A binder for this zinc-binding protein from Bacillota faces a chemically mixed site: a loop with exposed backbone groups, flanked by an arginine-rich helix and by a patch where methionine, proline and phenylalanine lie beside charged residues. The problem is to cover the nonpolar surface without leaving polar groups buried and unpaired.

Target sequence: MSGCNCGGEVPEVSRIMYPCDGCADVGEVSDQVCRKLRREGFAQASMSCLSGIAAHMQPFIDAAKKANQVVAVDGCPVGCAKKVLEHVEISPISYVLTQMGLEKGKTEVTQQIINEISEKIKAELSTK

Starting design, a 64-residue helical minibinder: PSIEELVEYARRLLEENPHLPPMFRRDYNIFVEYIEKYKDTPEYLRAIKDNLMEFIEEMEEAIQ

All structures and outcomes here are predicted by computation, and none is measured in a laboratory. Each mutant is compared with its parent, the best design so far. Residues belong to the binder unless marked as the target's.

E58K is inferior by the score. In the parent, E58 on helix 3 lies against target R35 and R39 and forms a salt bridge with the latter. Lysine would bring a positive charge to two arginines, so repulsion is a likely cause, although the mutant cannot be placed reliably on the target.

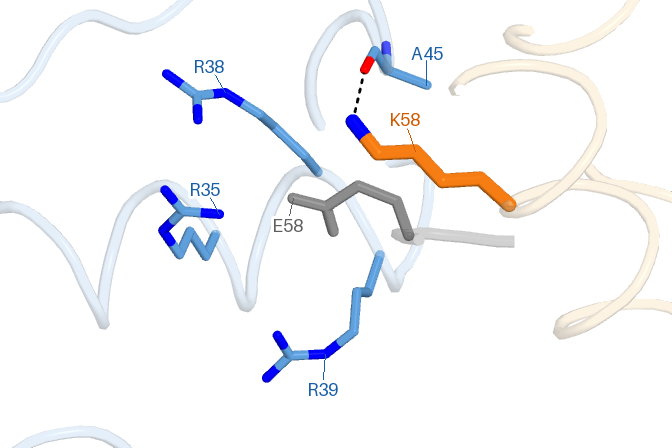
E58K near target R35, R38 and R39, with the old side chain gray, the new one orange and target residues blue. In every panel, a dashed line is a polar contact in that particular model; some don't hold up in repeat predictions, and the text doesn't count them.

F24Y+N51L is expected to be a much weaker binder. F24 on helix 2 originally touches target R39, while N51 on helix 3 hydrogen-bonds to the backbone of target M47 and S48 and rests on target F60. Leucine cannot make those bonds, but the modelled complex is uncertain, and the added hydroxyl at position 24 may share the blame.

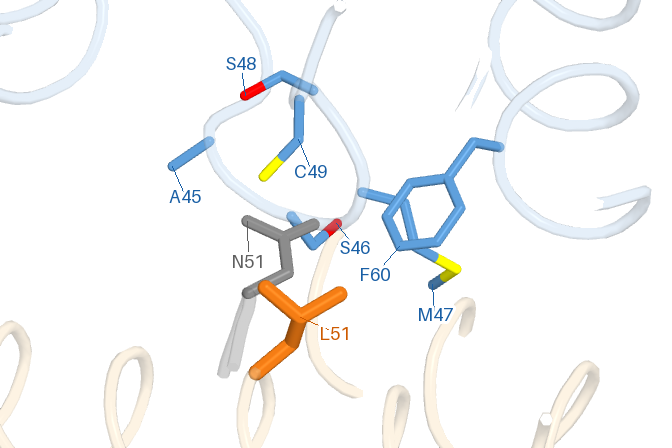
N51L beside target M47, S48 and F60.

N51Y, made alone, is far inferior by the score. Again no dependable binding geometry emerges. Together with the leucine mutant, this suggests that the target backbone needs a compact amide here, which a bulky ring cannot imitate. The starting design remains the parent.

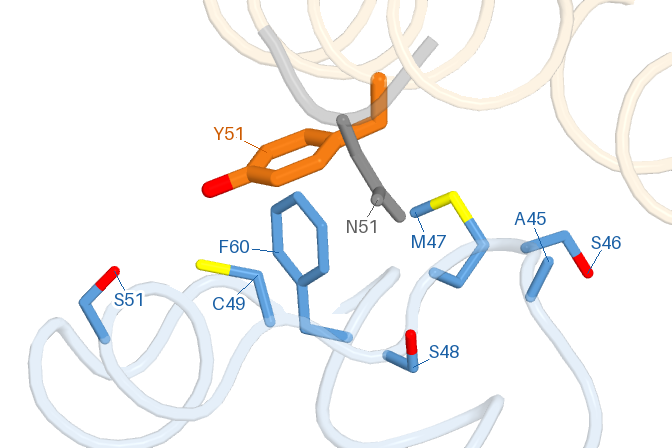
N51Y beside target M47, S48, C49 and F60.

P22A is superior by the score and becomes the parent. The proline, at the start of helix 2, has no consistent target contact, whereas alanine meets target P11. Elsewhere, I30 shifts from target S46 to target Q44, and N51 loses its bond to target S48. The benefit may come from the new contact or from a less constrained helix end.

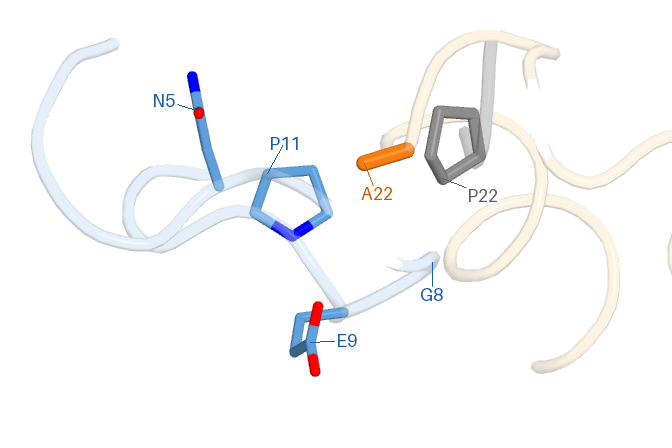
P22A near target E9 and P11.

M23F leaves the score about level and is not kept. Methionine on helix 2 touches target P11, G41 and Q44, while phenylalanine lies along target R39, E40 and G41. Neighbouring P21 and A22 lose contacts, so the ring seems to trade one patch for another.

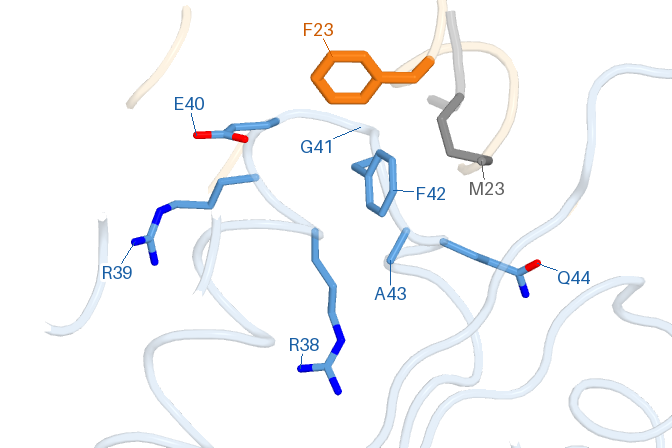
M23F near target R39, E40, G41 and Q44.

D27E is expected to bind much more weakly. D27 on helix 2 sits against target Q44, A45 and S46, hydrogen-bonding to the backbone of the last two and to the serine side chain. Glutamate keeps all of these interactions, so they do not explain the loss. Fitting its extra methylene may displace the helix, as both A22 and M23 lose touch with target P11.

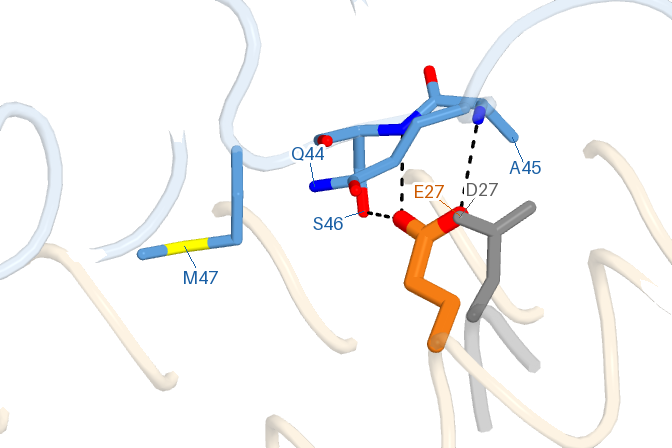
D27E against target Q44, A45 and S46.

Y44Q is inferior to the parent by the score. The helix 3 tyrosine covers target M57, Q58 and P59, and glutamine reaches only the methionine and proline. A broad ring probably suits this largely nonpolar surface better than a flexible amide does.

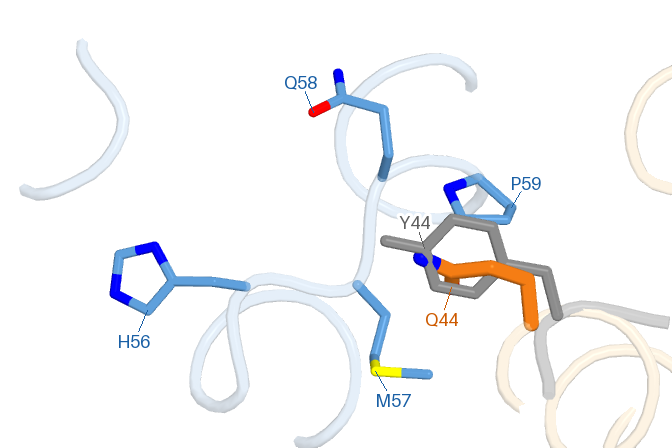
Y44Q beside target M57, Q58 and P59.

With I30F, a much weaker binder is expected. Isoleucine on helix 2 touches target Q44, but phenylalanine reaches to target M47 and A63. Y34 then loses its packing and backbone hydrogen bond at target A63, and I48 loses target M47. The ring appears to intrude on space that other binder residues already use.

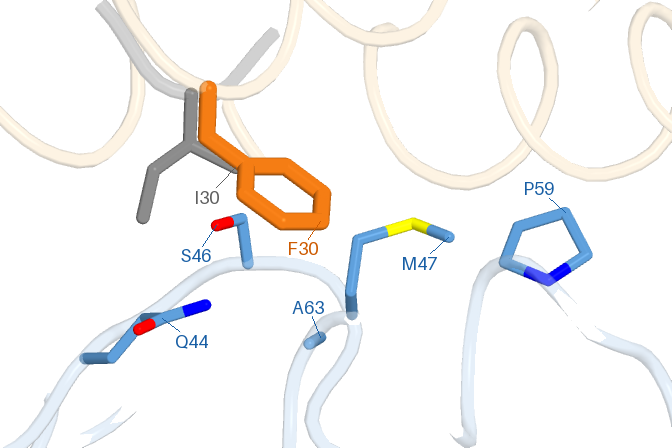
I30F among target Q44, M47 and A63.

Y34W is expected to be a stronger binder and is carried forward with P22A. The helix 2 tyrosine contacts target M47, P59, D62 and A63, bonding to the alanine's backbone. Tryptophan bonds instead to the backbone of target P59 and spreads over target P59, D62, A63 and K66. The indole plausibly helps by offering this target helix a wider face while still donating a hydrogen bond.

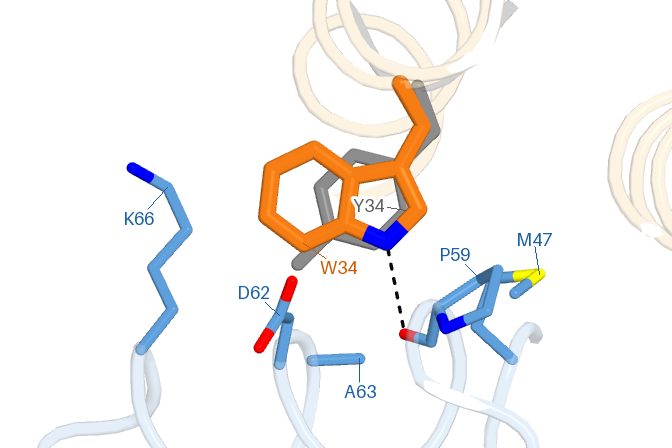
Y34W against target P59, D62, A63 and K66.

R26Y is superior by the score and joins the parent. Arginine on helix 2 runs along target V10, P11 and S14, with a hydrogen bond to the proline's backbone. Tyrosine gives up that bond and lies against target S14, Q44 and K66. A neutral, less flexible side chain may be easier to settle here, particularly near a lysine.

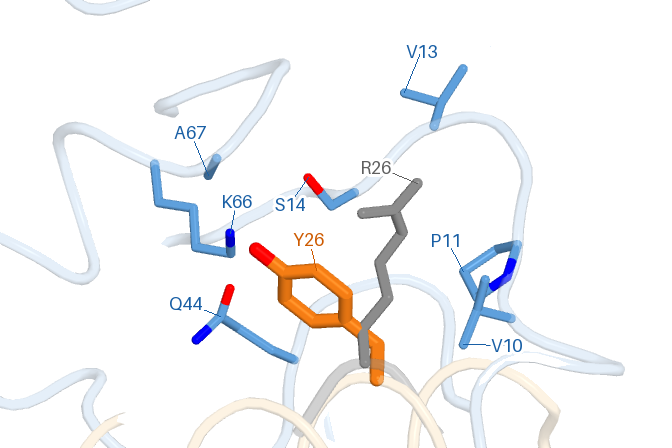
R26Y near target P11, S14, Q44 and K66.

A47K+E58Y is expected to bind more strongly, and both helix 3 mutations are kept. Lysine retains alanine's contact with target F60 and adds target M57, presumably through its long hydrocarbon stem. E58 by now only grazes target R39, whereas tyrosine rests against target R38, R39 and A45. Aromatic rings often pair well with arginine, but the gain cannot be assigned to either mutation alone.

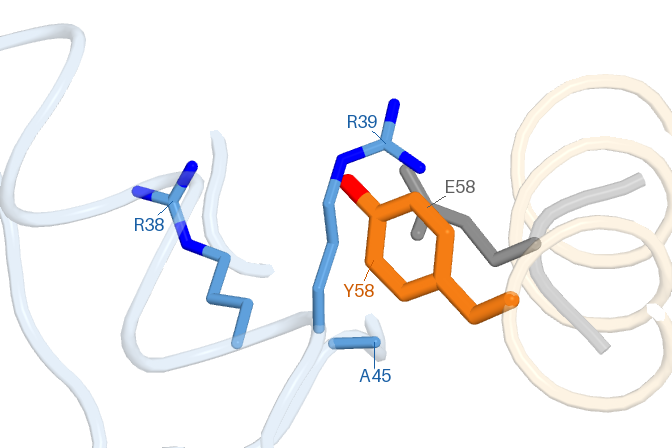
E58Y beside target R38, R39 and A45.

The double reversion W34Y+K47A is inferior by the score. Position 34 loses target K66 and moves its backbone hydrogen bond from target P59 back to target A63, while position 47 loses target M57. This agrees with the earlier preference for tryptophan but leaves the lysine's own value unsettled.

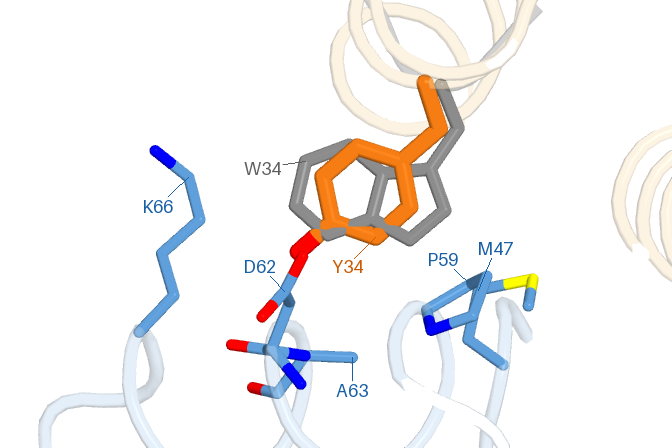
W34Y against target P59, A63 and K66.

Y58A is expected to be a weaker binder. Alanine keeps none of the tyrosine's contacts with target R38, R39 and A45. Since both residues are uncharged, the ring's packing seems to contribute something beyond the mere removal of the original glutamate.

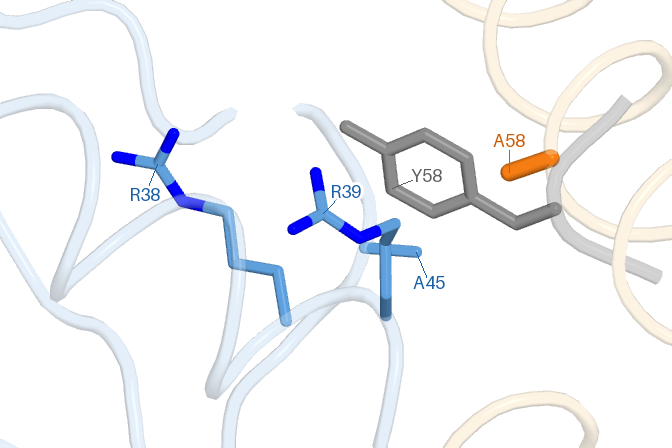
Y58A beside target R38, R39 and A45.

By the score, M23D+F24S is far inferior. In the parent, M23 nestles among target P11, S14, G41, A43 and Q44, and F24 also touches target G41. Aspartate keeps only the glycine, and serine finds no lasting partner. Lost nonpolar packing and the cost of drawing a carboxylate out of water are plausible causes, though the two mutations cannot be separated.

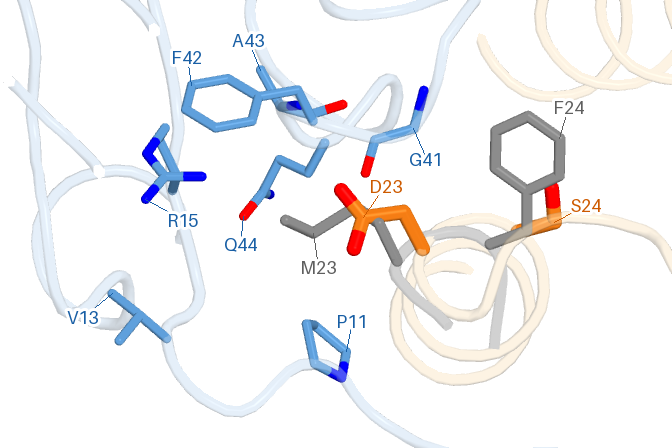
M23D+F24S near target P11, G41, A43 and Q44.

Y28M is about equal to the parent by the score and is not adopted. The helix 2 tyrosine touches target C6, and methionine makes no persistent contact, which suggests that this interaction is worth little.

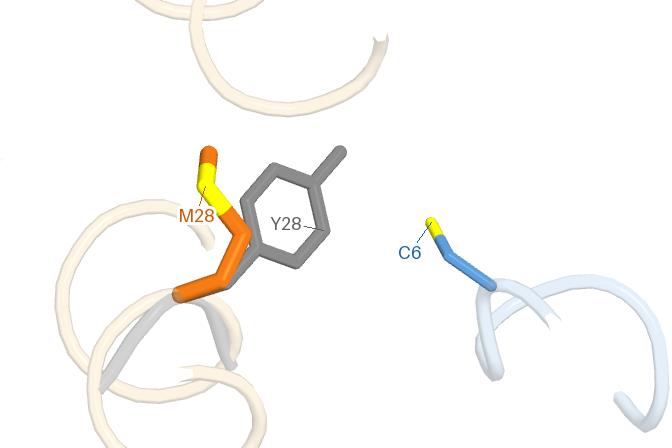
Y28M near target C6.

R11K makes no appreciable difference to predicted binding, so arginine stays. On helix 1, R11 leans on target C6, while lysine only brushes target C4 and C6. The charge is preserved, and close packing on this end of the target again looks dispensable.

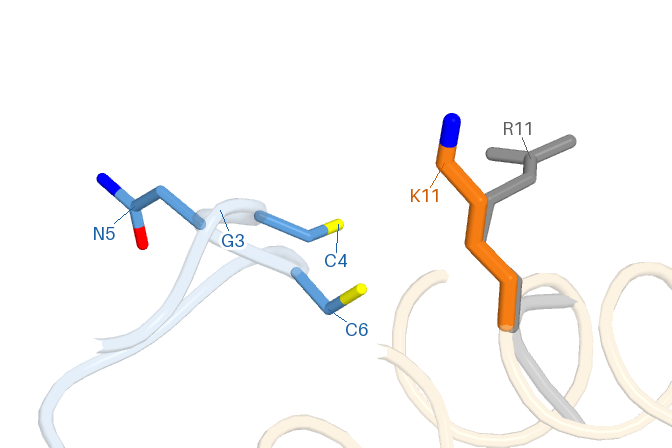
R11K near target C4 and C6.

Y38T is inferior by the score. The helix 2 tyrosine contacts target P59 and hydrogen-bonds to target D62. Threonine keeps the proline contact but seems too short to reach the aspartate, and W34 also loses its backbone bond. New contacts from K47 to target C49 and S51 do not make up the difference.

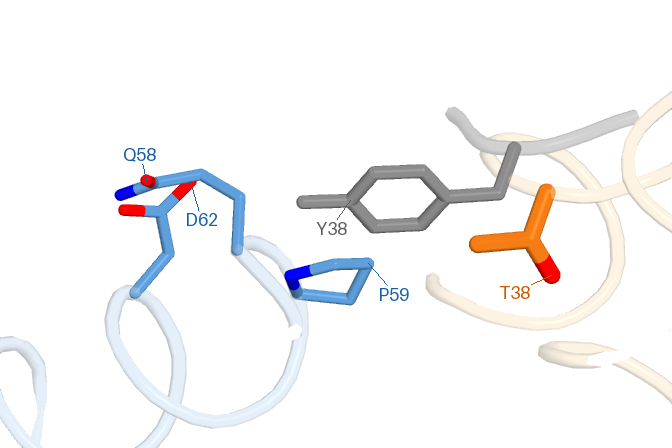
Y38T beside target P59 and D62.

I30Q is expected to be a far weaker binder. Isoleucine in this parent touches target S46 and K66, and glutamine keeps only the lysine. W34, a helical turn away, loses its hydrogen bond to target P59 and its packing on target P59 and K66. Both replacements of I30 thus disturb position 34, suggesting that a compact, branched hydrophobe helps seat the neighbouring ring.

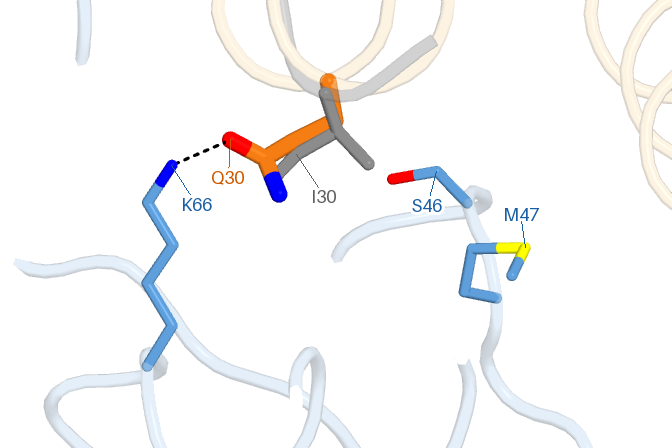
I30Q among target S46, M47 and K66.

The best design overall is P22A+R26Y+Y34W+A47K+E58Y. It is far superior to the starting design by the score, and its interface is predicted with confidence.

Final sequence: PSIEELVEYARRLLEENPHLPAMFRYDYNIFVEWIEKYKDTPEYLRKIKDNLMEFIEYMEEAIQ

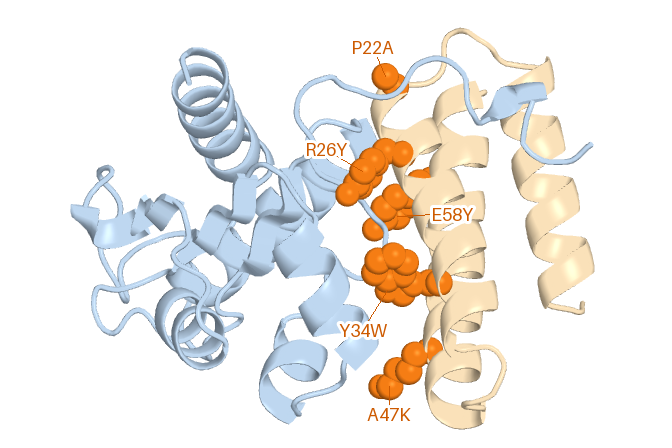
The final complex, with the target pale blue, the binder pale orange and side chains that differ from the start as orange spheres.

The predictions favor short polar side chains against the target's central loop: D27 to bond with target A45 and S46, and N51 to bond with the backbone around target M47. Around these they favor aromatic residues, with W34 on the target helix from P59 to K66, Y38 reaching target D62, Y44 over target M57 and P59, Y26 near target S14 and Q44, and Y58 against target R38 and R39. Isoleucine is preferred at 30, alanine over proline at 22, and nonpolar bulk across the pair at 23 and 24. Lysine fits at 47, though its separate benefit is untested, and positions 11 and 28 tolerate the replacements tried.

The predictions argue against lengthening D27, giving position 51 a bulky side chain, making position 30 aromatic or polar, trading the rings at 38, 44 or 58 for smaller groups, and placing a positive charge at 58, opposite the target's arginines.